Designing a minibinder against a DUF4325 domain-containing protein

The surface that the binder covers on its target, a DUF4325 domain-containing protein from Candidatus Peregrinibacteria, is a patch of helices and adjoining loops where nonpolar side chains lie among polar and charged ones. All structures and outcomes here are model predictions, not laboratory measurements.

Target sequence: MILLMRNFGEKLDSRPAGREAWLAMQPRLREISPEEKMTLDFDGVLLLTPSFADEFVTRLLTEYPQRVILKSTNRNVTVQKTLEFLRETWERKPDMQ

Starting binder, 86 residues: PSELTRIALSALKAEKEGKYKEAYNALKQLKSELEKIIANGGSSDFKIMFIFASVAIEDVKEGVGDKKKEVIFQIDIILFILKELQ

Predicted starting complex, target first:
Amino acid sequence: MILLMRNFGEKLDSRPAGREAWLAMQPRLREISPEEKMTLDFDGVLLLTPSFADEFVTRLLTEYPQRVILKSTNRNVTVQKTLEFLRETWERKPDMQ
Amino acid sequence: PSELTRIALSALKAEKEGKYKEAYNALKQLKSELEKIIANGGSSDFKIMFIFASVAIEDVKEGVGDKKKEVIFQIDIILFILKELQ
């Protein structure tokens, strides 16, 4: 499964927005197979803050361990730095491309 | 260094020293200055810094240091952007 994070907006910059993105994904997440991996593609995201990423990315990593790939993480400095910052807090570090 | 850089460095120093009230006041000053620049047609970089300053203010507001690493990170992002604008 490939998820274009820009589908939630170009500016992913608040905890409420992260929570809304999480809730919007629940129907799709309930239908994925146990062996299926999820790729979060950050292409086209202009702004990512720790508050958004913590509500969505951190939570996804926690609930789907070893099943998350982060892609296009070096296209924007706020995306890169935010994910690098949170990565130090994650129990298992995802593959980042 | 620019006035924005001096305020951001003051906020960073205060946060690292556990002077959370001083860090809060410096971040509010930084946010206010960014707001003026944005109102006068500042680039998207100033809007990005305004967002990070706003988040840092909410994180430091509790005054207990629970989100110290987050506040430092947010100030560091502001300083990084300011350096790129030189």

The binder approaches with helices 3 and 4. On helix 3, Ile48, Ile51 and Phe52 gather around target Leu47, with Ile51 also reaching target Asp13, and Phe52 reaching target Thr49 and Thr78. On helix 4, Phe73 lies among target Pro50, Lys81, Thr82 and Phe85. Binder Lys69 and Glu70 touch target Phe85, binder Ile77 and Phe80 meet target Lys81 and Val77 respectively, and binder Lys67 sits near target Arg15.

Each mutant is made from, and compared with, the working design, meaning the best binder so far. Substitutions are always in the binder.

1. What happens with Ala23Gly in helix 2, Val55Asp in helix 3 and Lys67Arg in helix 4? Result: The set is predicted to be tolerated, without gain, and is not kept. Position 23 makes no lasting contact with the target in either form. Asp55 adds a hydrogen bond to target Ser51, while Arg67, like the lysine, puts positive charge near target Arg15. The individual effects may be small or may cancel.

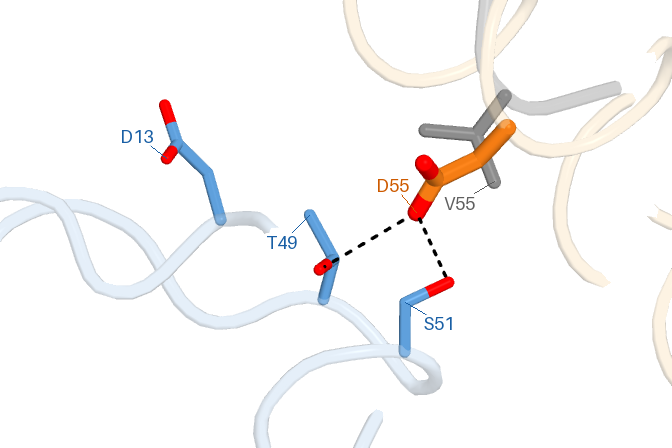
Val55Asp beside target Asp13, Thr49 and Ser51, with the old side chain in gray, the new one in orange and target residues in blue. These views use one predicted model apiece and draw its polar contacts as dashes; the discussion ignores those that don't recur across predictions.

2. How does the binder respond to Ser43Asp in a loop, with Lys67Arg and Glu70Phe in helix 4? Result: Computed binding goes up, and all three enter the working design. Glu70 touches only target Phe85, whereas Phe70 spreads across target Pro50, Ser51, Asp54, Phe85 and Leu86. Arg67 rests against target Arg15 despite their like charges, Asp43 has no persistent partner on the target, and binder Asp59 gains a hydrogen bond to target Ser51. Covering nonpolar surface with the new ring is the likeliest benefit, though this mutant does not isolate it.

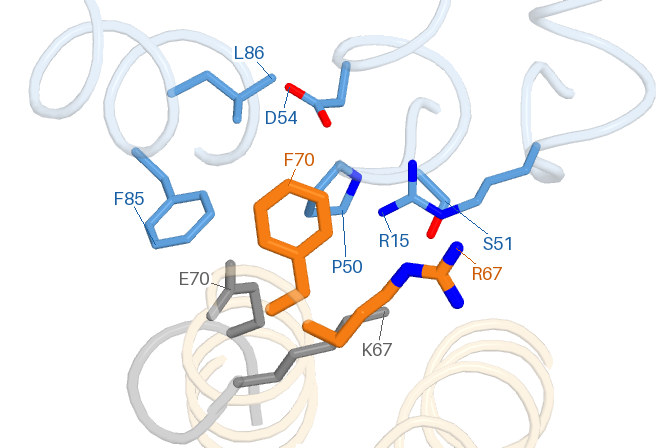
Glu70Phe and Lys67Arg with target Arg15, Pro50, Ser51, Asp54, Phe85 and Leu86.

3. What does Phe80Leu in helix 4 do? Result: It brings a predicted loss and is set aside. Phe80 leans on target Lys81, but leucine keeps no regular contact. The lysine's long hydrocarbon stem offers a packing surface that the smaller side chain apparently fails to reach.

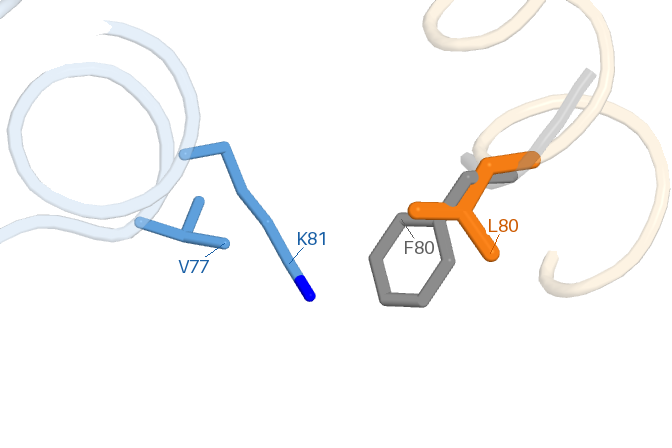
Phe80Leu near target Val77 and Lys81.

4. What follows from Asp59Ser in helix 3, with Arg67Glu and Phe80Asp in helix 4? Result: The combination is predicted to be severely damaging, and the binder can no longer be placed reliably. In the working design, Asp59 forms a salt bridge with target Arg15 and a hydrogen bond to target Ser51, while Arg67 and Phe80 touch target Arg15 and Lys81 respectively. Losing these interactions may outweigh any relief of charge repulsion at position 67.

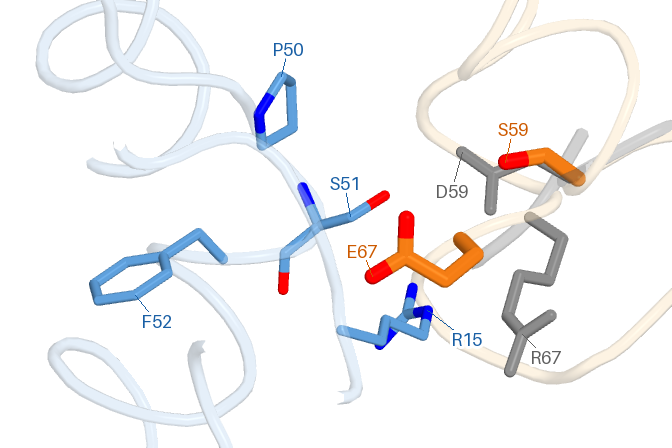
Arg67Glu and Asp59Ser, overlaid on the working design's pose, with target Arg15, Pro50, Ser51 and Phe52.

5. How do Phe52Tyr in helix 3 and Phe73Leu in helix 4 fare? Result: Computed binding goes down sharply, leaving no trustworthy arrangement of the complex. Binder Phe52 ordinarily lies against target Thr49 and Thr78, and Phe73 against target Pro50, Lys81, Thr82 and Phe85. The added hydroxyl may crowd the first site, or leucine may underfill the second.

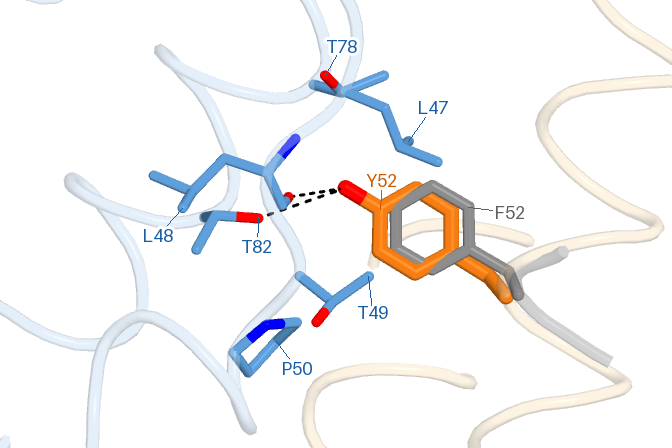
Phe52Tyr among target Leu47, Leu48, Thr49, Pro50, Thr78 and Thr82.

6. What is the effect of Lys69Tyr and Phe80Met, both in helix 4? Result: The predicted effect is negative. Tyr69 only grazes target Phe85, as the lysine does. Met80 keeps the contact with target Lys81 and adds target Val77, while binder Asp59 loses its hydrogen bond to target Ser51. These mixed changes do not clearly explain the loss.

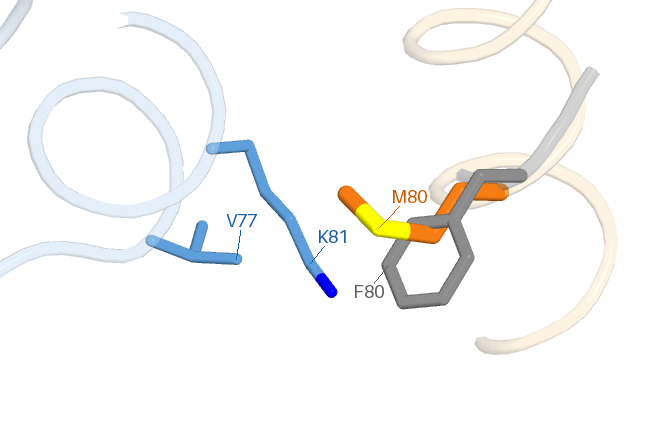
Phe80Met beside target Val77 and Lys81.

7. What comes of pairing Phe73Tyr with Phe80Glu in helix 4? Result: This mutant is expected to be a weaker binder. Tyr73 stays against target Pro50 and Phe85 but trades packing for hydrogen bonds at target Lys81 and Thr82. Glu80 replaces a ring contact with a salt bridge to target Lys81. Polar groups must shed water to pair, so the new bonds may not repay the nonpolar contact given up.

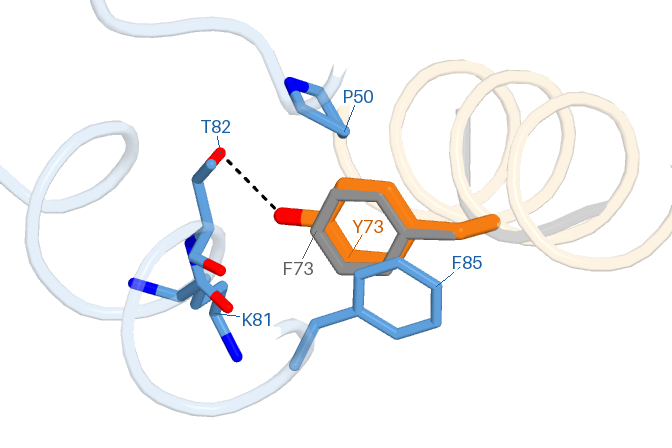
Phe73Tyr with target Pro50, Lys81, Thr82 and Phe85.

8. What does Val55Asp in helix 3 do on its own? Result: It is predicted to be highly advantageous and joins the working design. Valine merely brushes target Asp13, Thr49 and Ser51, whereas aspartate hydrogen-bonds to that serine, taking over from binder Asp59. Binder Phe52 also gains target Pro50, and binder Lys69 gains target Phe85. The serine lies at the start of a helix, a setting that often suits a carboxylate. In mutant 1, Ala23Gly or the different background may have masked the benefit.

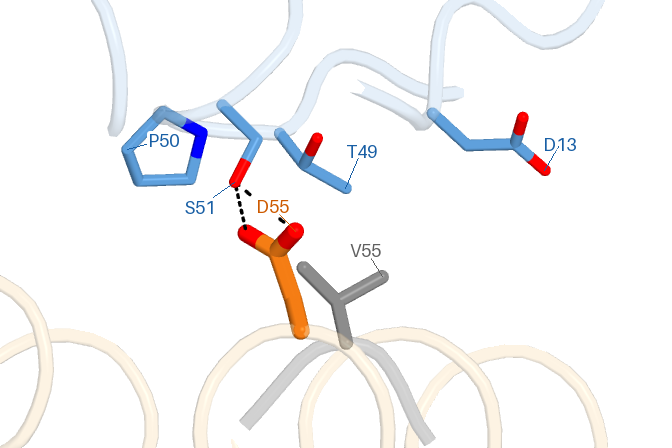
Val55Asp with target Asp13, Thr49, Pro50 and Ser51.

9. How do Asp59Gln in helix 3 and Lys69Met in helix 4 change things? Result: There is a large predicted loss. Gln59 hydrogen-bonds to target Arg15 and Ser51 but cannot form the aspartate's salt bridge with the arginine. Met69 retains contact with target Phe85, and binder Phe52 slips off target Pro50. The missing charge pair is the most plausible cause, although methionine cannot be cleared.

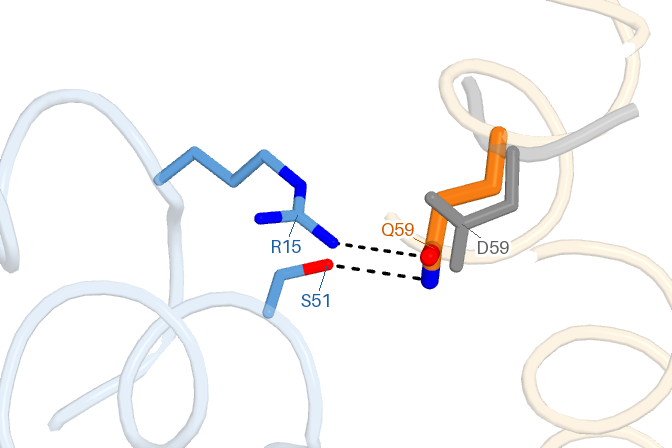
Asp59Gln near target Arg15 and Ser51.

10. What happens with Phe73Gln alone in helix 4? Result: The predicted effect is strongly negative. Glutamine touches target Phe85 and bonds to its backbone, but gives up the ring's contacts with target Pro50, Lys81 and Thr82. Binder Phe70 and Phe80 also lose target Phe85 and Val77 respectively. This single substitution suggests that the site needs a broad nonpolar side chain, which may also keep neighboring rings seated.

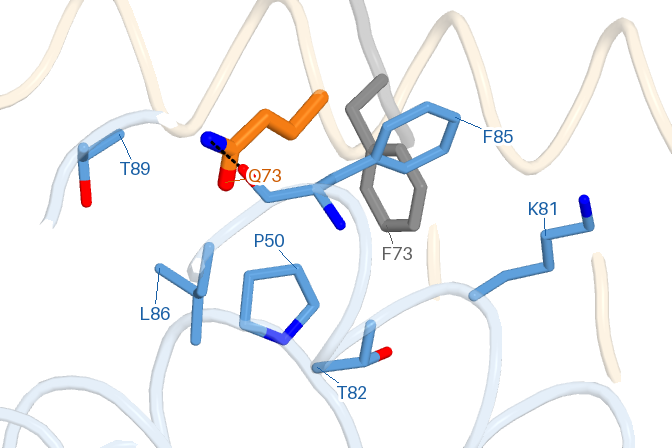
Phe73Gln among target Pro50, Lys81, Thr82, Phe85, Leu86 and Thr89.

11. What do Ile48Trp in helix 3 and Ile77Lys in helix 4 produce? Result: A much weaker binder is expected. Ile48 only skims target Leu47 and Thr78, whereas tryptophan presses against target Thr78, Lys81 and Phe85. Position 77 leaves target Lys81 for target Phe85 and a salt bridge with target Glu88. The whole binder shifts, pulling its Ile51 from target Asp13 and Leu47 and its Phe52 from target Thr49. The new contacts seem to cost the grip on the target's loops.

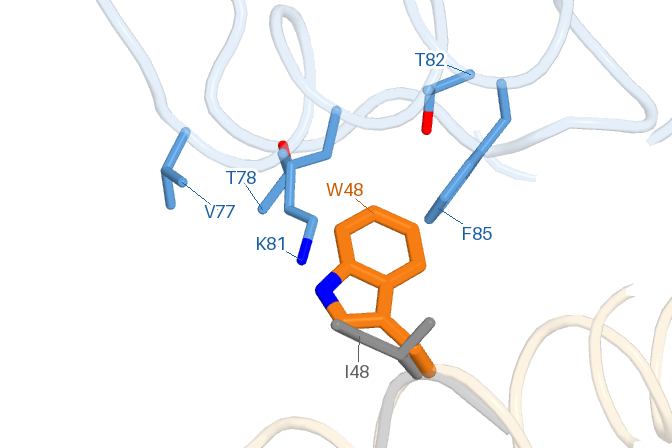
Ile48Trp, with the old binder overlaid on the new pose, beside target Val77, Thr78, Lys81, Thr82 and Phe85.

12. What if Phe70Glu restores the starting residue in helix 4? Result: Computed binding goes down steeply, and the binder's placement becomes uncertain. Phe70 covers target Pro50, Asp54, Phe85 and Leu86. Glutamate would leave nonpolar surface exposed and bring negative charge toward target Asp54. This supports the view that the ring contributes to the gain in mutant 2.

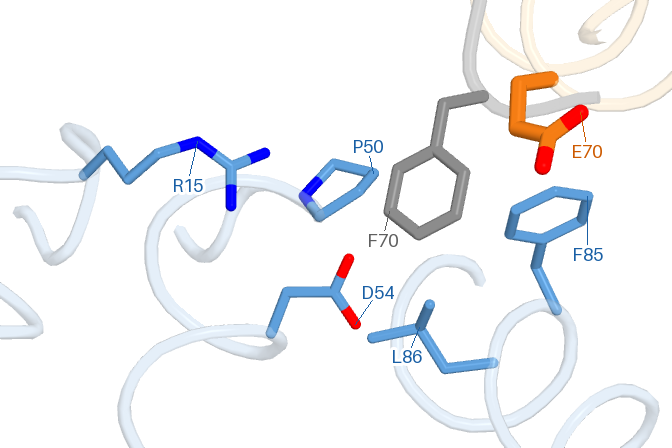
Phe70Glu with target Arg15, Pro50, Asp54, Phe85 and Leu86.

13. How does the design take Phe52Ser in helix 3 with Phe70Arg in helix 4? Result: The pair is predicted to be very damaging, with no dependable bound structure. Serine is probably too small to replace the ring against target Thr49, Pro50 and Thr78. Arginine could in principle pair with target Asp54, but any such attraction appears insufficient to offset removing both rings.

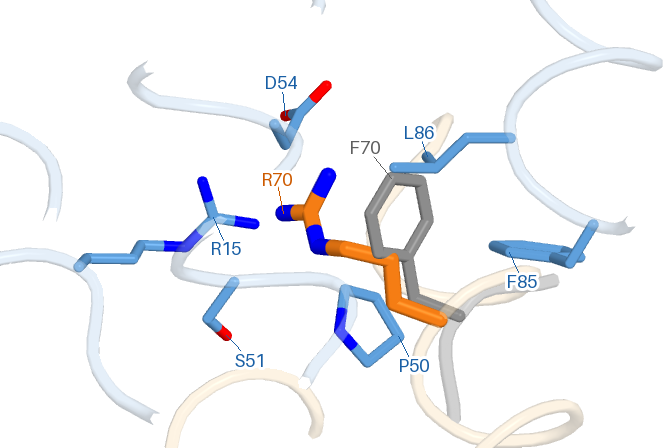
Phe70Arg, overlaid on the working design's pose, with target Arg15, Pro50, Ser51, Asp54, Phe85 and Leu86.

14. What follows from Ile51Ala in helix 3 and Gln74Asn in helix 4? Result: There is a predicted gain, and both pass into the working design. The shorter side chains keep their partners, Ala51 against target Asp13 and Leu47, and Asn74 against target Pro50. Binder Asp55 now also hydrogen-bonds to target Thr49 and nestles against target Thr49 and Ser51. Less bulk may let it settle closer, though neither substitution can be credited alone.

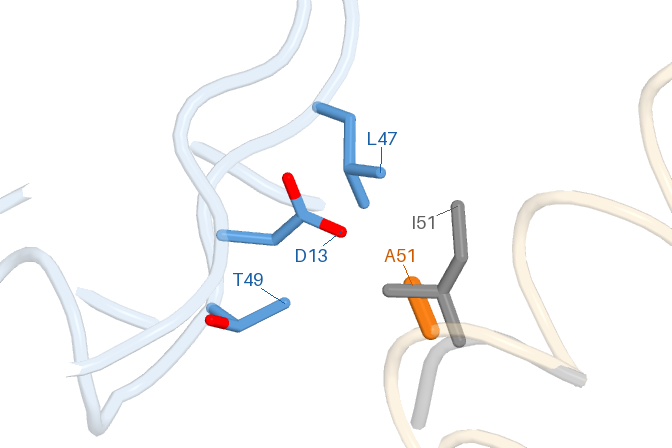
Ile51Ala beside target Asp13, Leu47 and Thr49.

15. What does Asn74Asp in helix 4 do? Result: Computed binding is essentially unchanged, so Asn74 stays. Aspartate has a similar size but makes only faint contact with target Pro50, where asparagine sits firmly. That contact seems to contribute little.

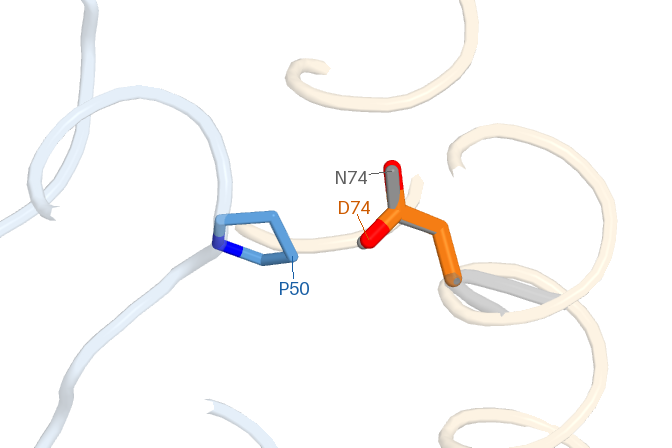
Asn74Asp next to target Pro50.

16. What comes of Asp59Asn in helix 3, with Phe73Val and Phe80Tyr in helix 4? Result: The predicted loss is large. Asn59 exchanges the salt bridge for hydrogen bonds to target Arg15 and Ser51. Val73 keeps target Pro50 and Phe85 but misses target Lys81 and Thr82, and Tyr80 keeps target Lys81 but loses target Val77. Binder Phe70 also leaves target Pro50. The pattern echoes mutants 9 and 10, although the blame cannot be divided.

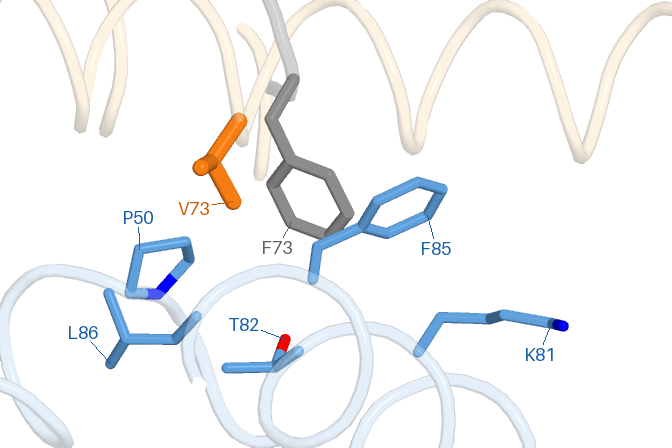
Phe73Val among target Pro50, Lys81, Thr82, Phe85 and Leu86.

17. How does Phe80Asp in helix 4 fare alone? Result: It is predicted to be tolerated, and the working design keeps Phe80. The ring's contacts with target Val77 and Lys81 shrink to a glancing touch on the lysine, and binder Ala51 loses target Asp13. The contacts do not explain why aspartate is neutral here when leucine is harmful in mutant 3. Perhaps the remodelled helix 3 makes this position less important.

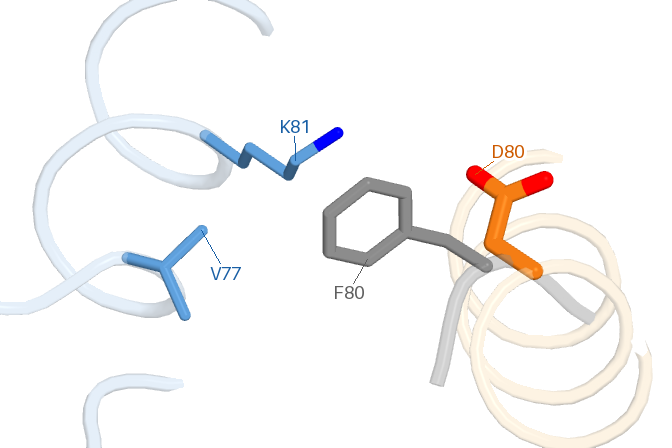
Phe80Asp near target Val77 and Lys81.

18. What is the effect of Lys47Gln in helix 3? Result: The predicted effect is neutral, and the substitution is not adopted. Binder Lys47 has no consistent target partner, while glutamine hydrogen-bonds to target Lys11. At the rim of an interface, such a bond may be worth little more than the bonds to water it replaces.

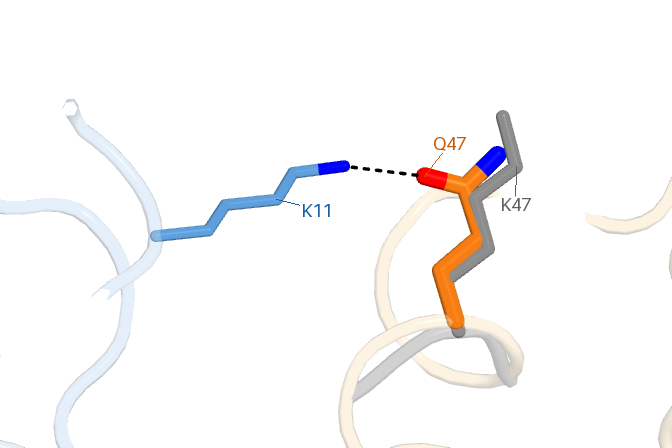
Lys47Gln beside target Lys11.

19. What happens with Ala51Lys, Phe52Val and Asp55Asn, all in helix 3? Result: This mutant is expected to be a far weaker binder, and its position on the target is unresolved. Lysine adds bulk where alanine meets target Asp13 and Leu47. Valine removes the ring spanning target Leu47, Thr49, Pro50 and Thr78, and asparagine removes the charge facing target Thr49 and Ser51. Any of these could be responsible.

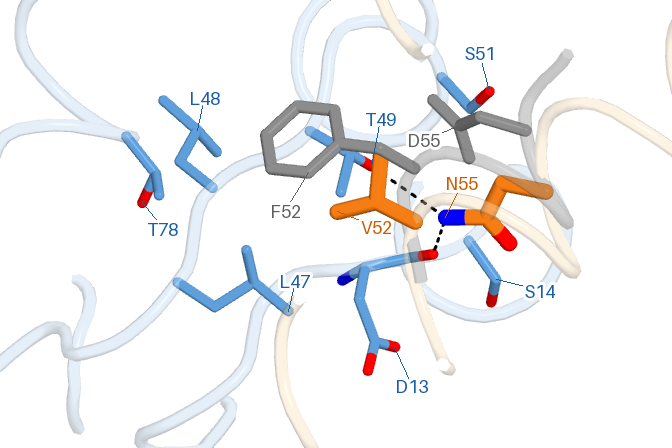
Asp55Asn and Phe52Val with target Asp13, Leu47, Thr49, Ser51 and Thr78.

The best design overall is mutant 14, which carries Ser43Asp, Ile51Ala, Val55Asp, Lys67Arg, Glu70Phe and Gln74Asn. It is expected to be a far stronger binder than the starting design, and its interface is modelled with confidence.

Final sequence: PSELTRIALSALKAEKEGKYKEAYNALKQLKSELEKIIANGGDSDFKIMFAFASDAIEDVKEGVGDRKKFVIFNIDIILFILKELQ

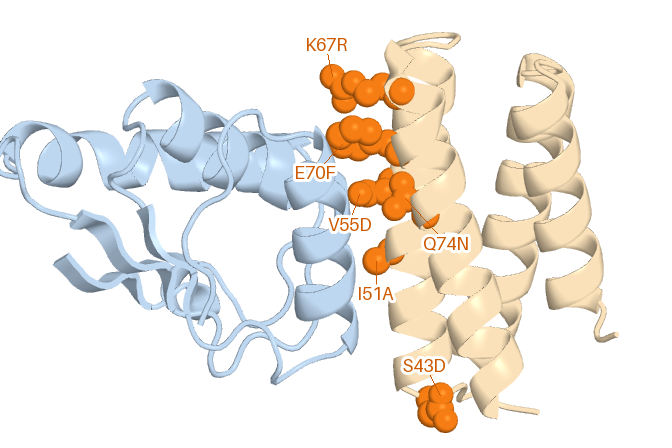
The whole final complex, with the target in pale blue, the binder in pale orange and side chains that differ from the start as orange spheres.

Against this target, the predictions favor phenylalanine at binder positions 70 and 73, covering the surface around target Pro50 and Phe85. Each has the support of a single substitution. Binder Phe52 extends this cover to target Leu47, Thr49 and Thr78 and also appears important, though it is only ever changed alongside other residues.

Beside these rings, the predictions favor aspartate at binder position 55, bonding to target Thr49 and Ser51. They also favor aspartate at 59, paired with target Arg15, and the compact pair of Ala51 and Asn74, although that evidence comes from combined substitutions. Binder positions 47, 74 and 80 allow some variation, with the response at 80 differing by side chain or background.

The predictions argue against polar or smaller replacements for the central rings, against neutralizing binder Asp59, and against combining bulk at position 48 with positive charge at 77. They do not favor a new hydrogen bond or salt bridge that comes at the cost of the central nonpolar packing.